Client: The target is a bacterial LSM domain protein: MSKQLWNYLRSRVQVVTSDGKVIKGFVTDFIDEMDNDEQDEITILIDNPSPDEPTEISLFESEIISIKAIS

My starting nanobody, numbered sequentially like the target, is: EVQLVESGGGLVQPGGSLRLSCAASGFTVSNTDIGWFRQAPGQEREFVALILSDDGSTDYSDSAKGRFTISRDNAKNTVYLQMNSLKPEDTGVYFCAAADLDDDTVSYYTYSYWGQGTQVTVSS

This is the structural model for those sequences.
Amino acid sequence: MSKQLWNYLRSRVQVVTSDGKVIKGFVTDFIDEMDNDEQDEITILIDNPSPDEPTEISLFESEIISIKAIS
Amino acid sequence: EVQLVESGGGLVQPGGSLRLSCAASGFTVSNTDIGWFRQAPGQEREFVALILSDDGSTDYSDSAKGRFTISRDNAKNTVYLQMNSLKPEDTGVYFCAAADLDDDTVSYYTYSYWGQGTQVTVSS
Repeated sequence: MSKQLWNYLRSRVQVVTSDGKVIKGFVTDFIDEMDNDEQDEITILIDNPSPDEPTEISLFESEIISIKAIS
Repeated sequence: EVQLVESGGGLVQPGGSLRLSCAASGFTVSNTDIGWFRQAPGQEREFVALILSDDGSTDYSDSAKGRFTISRDNAKNTVYLQMNSLKPEDTGVYFCAAADLDDDTVSYYTYSYWGQGTQVTVSS
């Protein structure tokens, strides 16, 4: 079932990934599955990353268990 | 001091049920995202289930959906994993883990606190 990820573009979100991580950040980009030949995909600018963490992450729809907008 | 103590693991036949407990101290479980993970020998830890602090909503891995239920008992400061219709591939050490939510600007790439684990073995 599609999560309609395009709705979250330019929103601050909380995401639970398929490996159980909880990510808070700002969705900076959305790529339609037809454009990348894979799946709908978002890029999240991660809130306040630690020095050992990436500053952004790209997630395919299948890697997302849940996503919701937050303040 | 934050502690998480898992219990309830054991040996069970395929199709059986177990209820795991994660007793927490040093923090309030209703204020914290709590997850269950499992690890088979030679494998990386894999996500099983999560209960979110904000609204108590739950999320499950594909392998857990429909068979496992995560819940919490705030009076006992304990999180449970009810495991039904167990299969041999569910065998592993089960860990509960807590995220640190005190800083709402920090990404939660991993969980900050982990228990020692409880062994679940599903075999005839």

Consultant: All structures and binding outcomes here are computed predictions, not experimental measurements.

Client: Quick sanity check on Y109Q in the binder's CDR3: gain, loss, or wash?

Consultant: A predicted gain. Tyr109 lies against target Lys21 and Pro54, whereas Gln109 rests on target Val22 and forms a backbone-to-backbone hydrogen bond with it. Removing the ring may let this position pair with the target strand. This becomes the reference, the best design so far, on which new mutations are made.

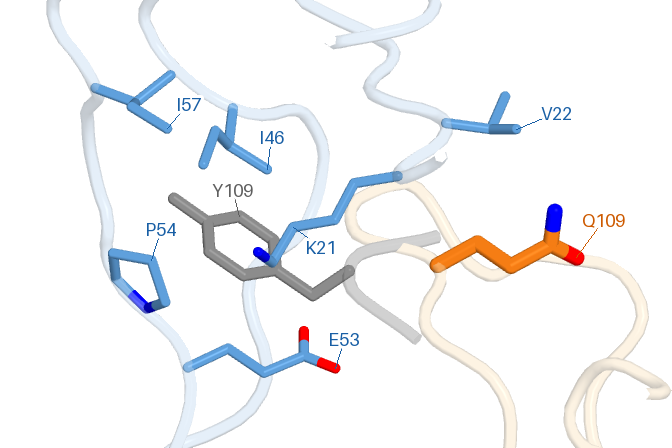
Y109Q near target Lys21, Val22 and Pro54, with the old side chain gray, the new one orange and target residues blue. Throughout, dashed lines are the polar contacts of just the one model drawn; a bond that most other predictions lack is treated as absent in the text.

Client: True or false: adding D33H and Q109V strengthens binding.

Consultant: True, predicted binding improves, and both carry forward. In CDR1, Asp33 only grazes target Val22, while His33 packs against it. Val109 keeps the backbone bond and packing. Better coverage of that hydrophobic residue or valine's preference for strands could explain the gain.

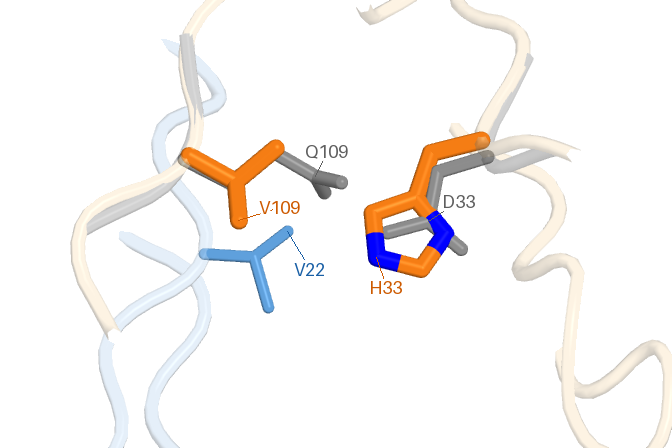
Q109V and D33H beside target Val22.

Client: How does N31D with T105D compare with the reference?

Consultant: It probably matches the reference, so neither is kept. Binder position 31 has no lasting target contact either way, and 105 loses only a faint touch on target Asn48.

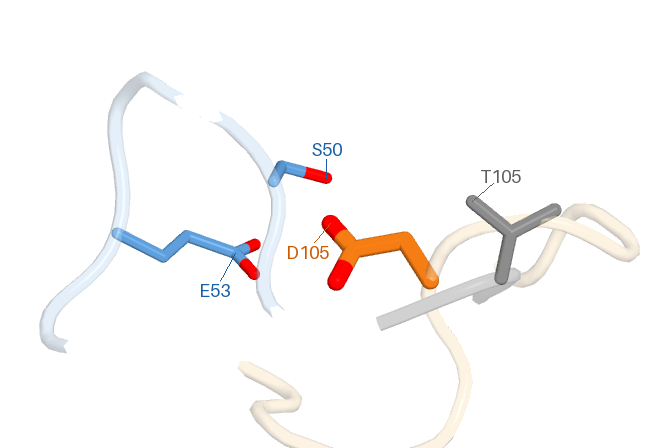
T105D with target Ser50 and Glu53.

Client: Do L52F and V109Y make it bind better?

Consultant: No, it is predicted to bind far worse. In CDR2, Leu52 brushes target Gln14 and Val22, while Phe52 packs against Val16 and Val22. Tyr109 retains valine's contacts with target Val22. The contacts don't explain the drop, though returning a bulky ring to 109 is a suspect.

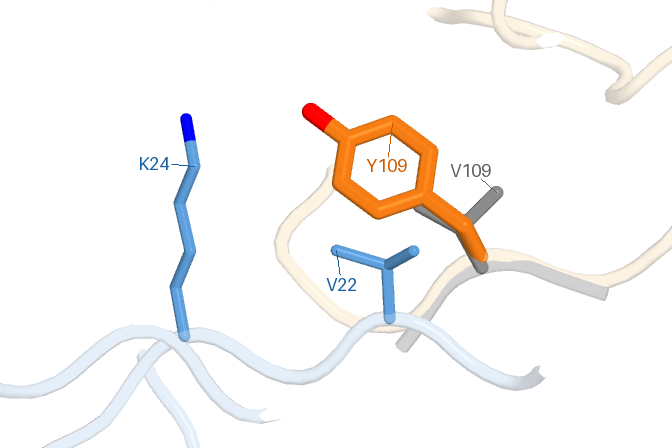
V109Y with target Val22 and Lys24.

Client: Would V106S be preferred over the reference?

Consultant: No, neither is expected to bind better, so Val106 stays. Valine skims target Glu53 and serine skims Lys24 and Glu53, suggesting a peripheral CDR3 position.

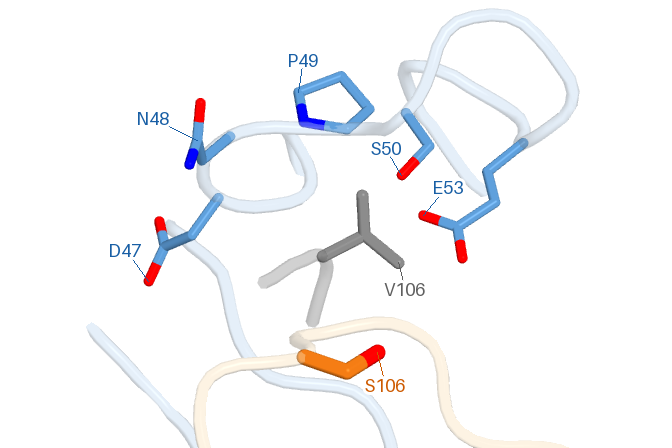
V106S with target Asp47, Asn48 and Glu53.

Client: L50I, Y108H, V109L and Y111T together: gain, loss, or wash?

Consultant: A large predicted loss. In the reference, Leu50 covers target Val16, Val109 pairs with target Val22, and Tyr111 hydrogen-bonds to the target's Gly20 backbone. Tyr108 nestles among target Lys21, Ile23, Ile46, Glu53 and Pro54. The variant cannot be placed reliably on the target, and no single mutation can be blamed.

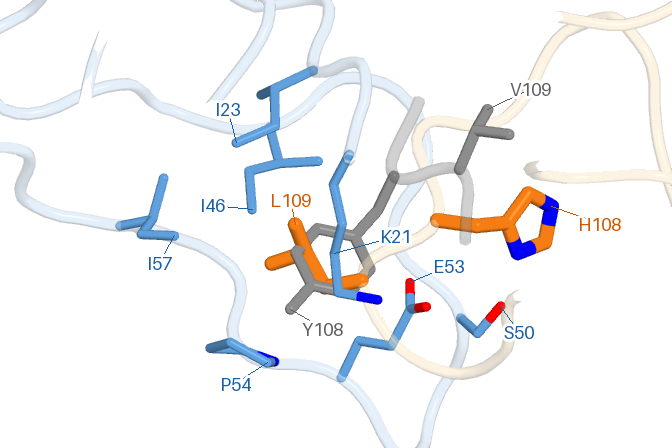
Y108H and V109L with target Lys21, Ile23 and Ile46.

Client: True or false: D55G, Y108V and Y111W strengthen binding.

Consultant: False; modelled binding gets much weaker. Val108 no longer reaches target Lys21 or Pro54, Trp111 keeps the bond to target Gly20 but not the packing, and Gly55 gives up a glancing contact with target Lys68. Binder His33 also leaves target Val22, and framework Phe47 trades target Asp19 for Val16. An underfilled site around 108 is one plausible cause.

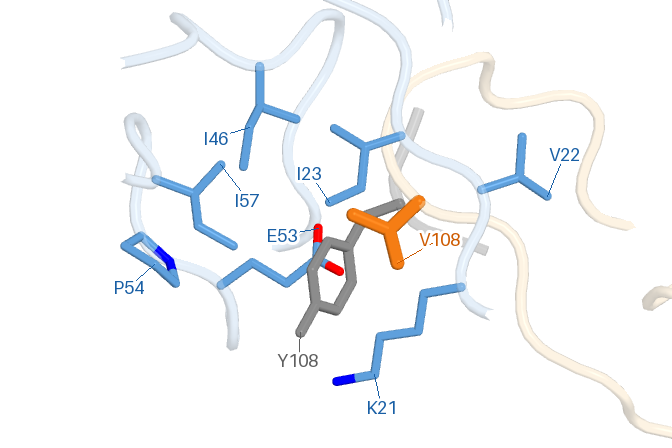
Y108V with target Lys21, Ile23, Ile46 and Pro54.

Client: Evaluate H33Y, S57D, V106L and Y108R against the reference.

Consultant: The variant probably underperforms by a wide margin. Tyr33 still covers target Val22, Leu106 loses a marginal contact, and Asp57 and Arg108 gain salt bridges to target Lys68 and Glu53, respectively. But arginine gives up tyrosine's packing with target Lys21, Ile23 and Pro54, which charge pairing may not repay.

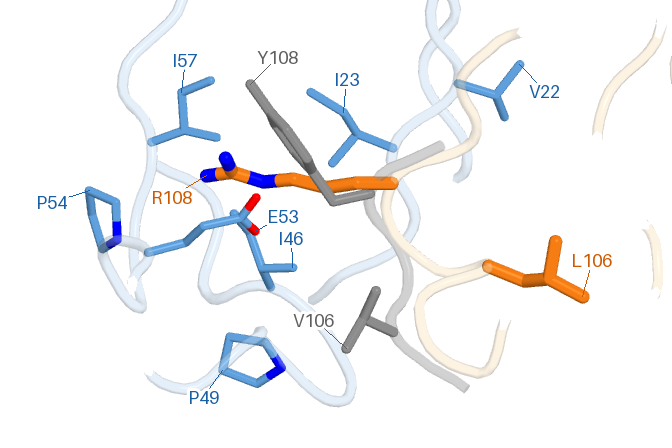
Y108R and V106L with target Ile23, Ile46 and Glu53.

Client: Does combining D59R, V106Y, Y108R and Y111H improve binding?

Consultant: No, predicted binding is far worse. The reference's Asp59, in CDR2, sits against target Val16 and Ile65 and hydrogen-bonds to Ser66. This round replaces it along with two well-engaged tyrosines and the peripheral Val106. No trustworthy bound arrangement emerges, so the new contacts are unknown.

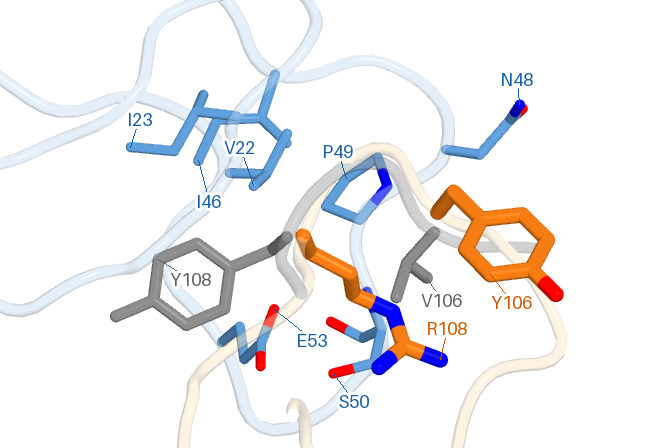
Y108R and V106Y with target Ile23, Ile46 and Glu53.

Client: Would D59R with Y108W be preferred?

Consultant: No, the reference is expected to bind better. Arg59 preserves aspartate's contacts and adds packing against target Ser66. Trp108 exchanges target Pro54 for Ile57, while binder Thr110 comes off target Lys21. The larger ring may unsettle the loop, but either mutation could be responsible.

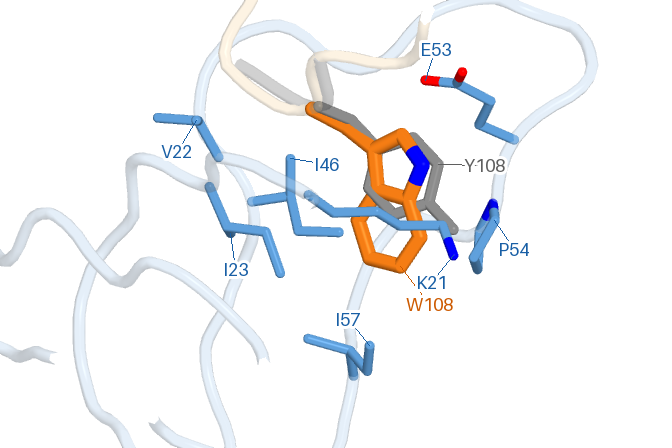
Y108W with target Lys21, Pro54 and Ile57.

Client: Quick check on V109F alone: gain, loss, or wash?

Consultant: A large computed loss. Phe109 keeps the backbone bond and packing with target Val22, but binder His33 loses its hold there. New contacts, binder Phe47 on target Val16 and a salt bridge from binder Asp54 to target Lys24, don't compensate. A ring at 109 probably crowds this spot, consistent with both tyrosine comparisons.

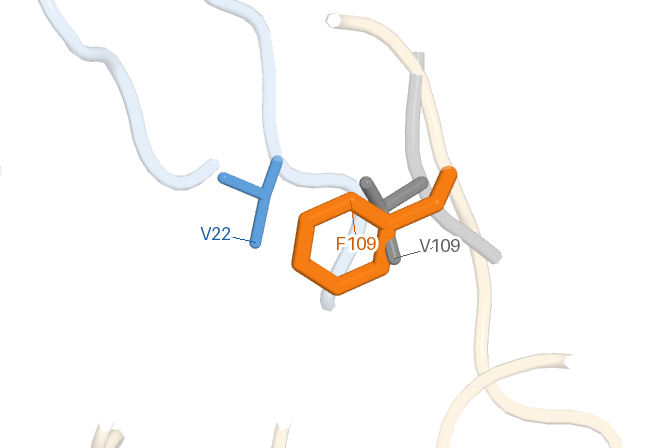
V109F beside target Val22.

Client: True or false: L52F, S53P and T105D strengthen binding.

Consultant: True, modelled binding improves, making this the reference. Phe52 turns leucine's light touches into packing across target Gln14, Val16 and Val22. Pro53 makes no steady contact, and Asp105 and Asp103 now sit near the like-charged target Glu53. The ring's broader coverage is the likeliest benefit, though it isn't isolated. That also points to V109Y as the trouble in round four.

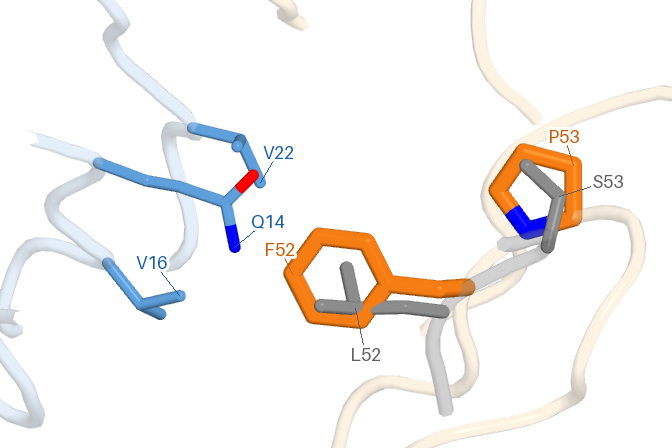
L52F and S53P with target Gln14, Val16 and Val22.

Client: How does S107R with Y108W compare with this reference?

Consultant: It probably falls far short. Arg107 keeps serine's backbone bond to target Lys24, stops packing against it, and adds a hydrogen bond to Asn48 and a salt bridge to Glu53. Trp108, however, retains only target Ile46 and Pro54 of tyrosine's partners, and binder Phe47 leaves target Ile65. Lost packing seems to outweigh the polar gains.

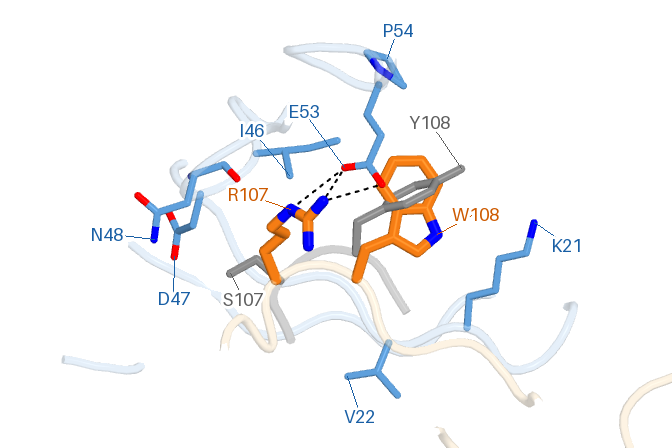
S107R and Y108W with target Ile46, Asn48 and Glu53.

Client: Do N31D, D54G, V106S and V109P make it bind better?

Consultant: No, predicted binding drops sharply. Binder positions 31, 54 and 106 have little or no contact to lose. Pro109 still touches target Val22, but proline has no amide hydrogen and the backbone bond disappears. Broken strand pairing is the likely cause.

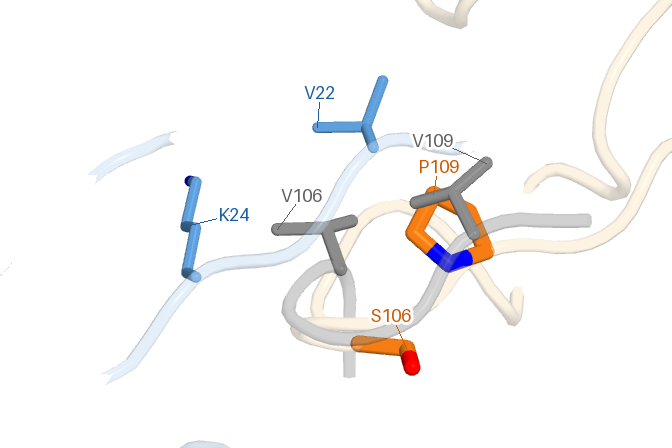
V109P and V106S with target Val22 and Lys24.

Client: Would L50M with Y108S be preferred?

Consultant: No, the reference is predicted to bind far better. Met50 keeps target Val16 and also reaches Val22. Ser108 hydrogen-bonds to target Glu53 but surrenders all of tyrosine's packing, probably leaving the hydrophobic Ile23 and Ile46 of the target poorly covered.

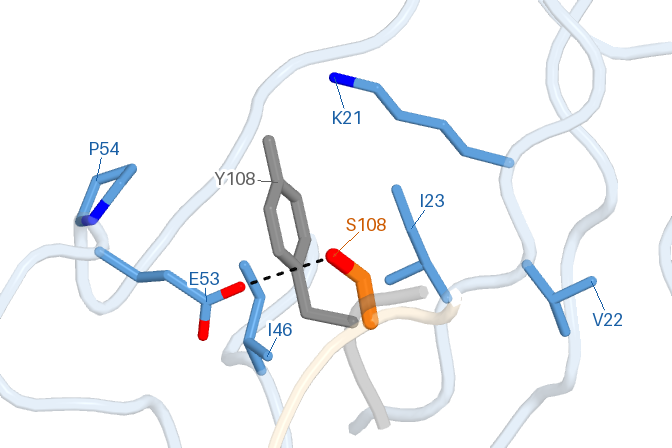
Y108S with target Ile23, Ile46 and Glu53.

Client: N31D, D54G and A99S: gain, loss, or wash?

Consultant: A predicted wash, so the reference stands. None of these positions steadily contacts the target before or after. Binder Ser107 gains a bond to the target's Asp47 backbone and binder Asp103 moves away from target Glu53, without evident benefit.

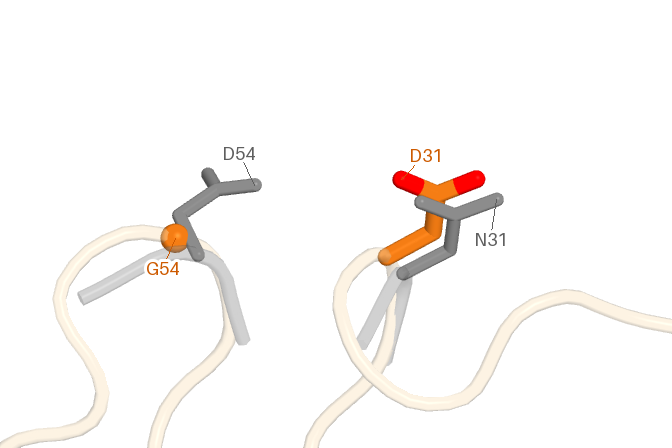
N31D and D54G, with no target residue close enough to draw.

Client: True or false: N31D, L101P, D104P and V106S strengthen binding.

Consultant: True, computed binding improves, and all four are kept. Positions 31, 101 and 104 still lack steady contact, and 106 shifts its faint touch from target Lys24 to Glu53. Binder Asp105 no longer sits near that glutamate. Direct contacts explain little here; the prolines may stiffen CDR3, and repulsion may ease.

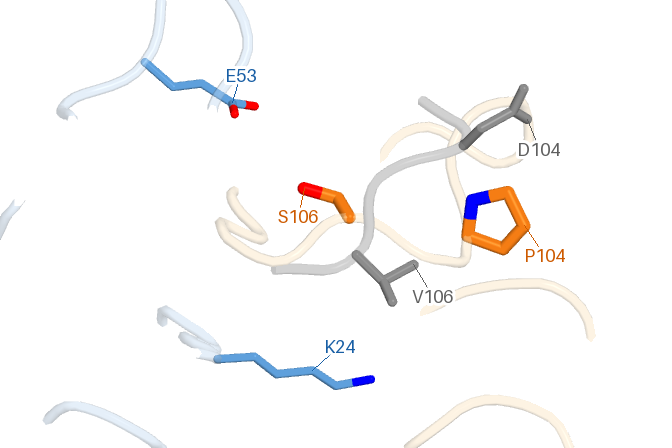
V106S and D104P with target Lys24 and Glu53.

Client: Which design comes out best overall?

Consultant: That one, predicted to bind far better than the start, with a confidently modelled interface. It carries N31D, D33H, L52F, S53P, L101P, D104P, T105D, V106S and Y109V: EVQLVESGGGLVQPGGSLRLSCAASGFTVSDTHIGWFRQAPGQEREFVALIFPDDGSTDYSDSAKGRFTISRDNAKNTVYLQMNSLKPEDTGVYFCAAADPDDPDSSYVTYSYWGQGTQVTVSS

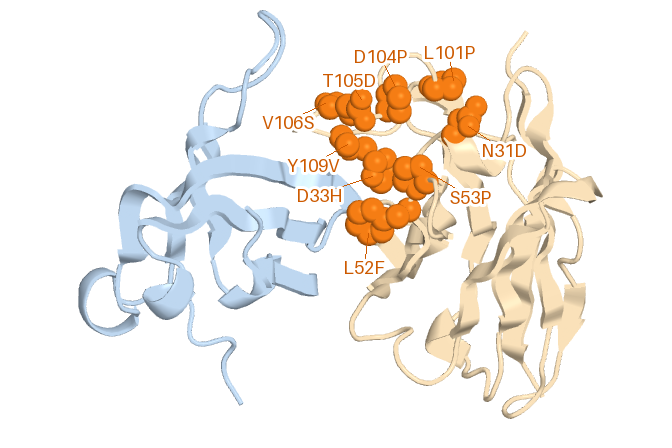
The final complex, with the target pale blue, the binder pale orange and side chains that differ from the start as orange spheres.

Client: So what does this target want from a binder?

Consultant: The predictions favor a CDR3 that pairs with a target strand, through backbone bonds from Ser107 to target Lys24 and Val109 to target Val22. Position 109 suits a compact residue such as valine; avoid aromatic rings and proline. Keep Tyr108 over the target's Ile23 and Ile46 patch: every design replacing it fares worse, though always alongside other mutations. Thr110 and Tyr111 extend the interface to target Lys21 and Gly20.

Around that core, they favor hydrophobic cover from Leu50 on target Val16, Phe52 on target Val16 and Val22, and Phe47 on the target's Ser18 to Gly20 stretch, with Asp59 hydrogen-bonding to target Ser66. Prolines may help at loop positions that don't touch the target. Avoid trading packing for extra salt bridges or hydrogen bonds.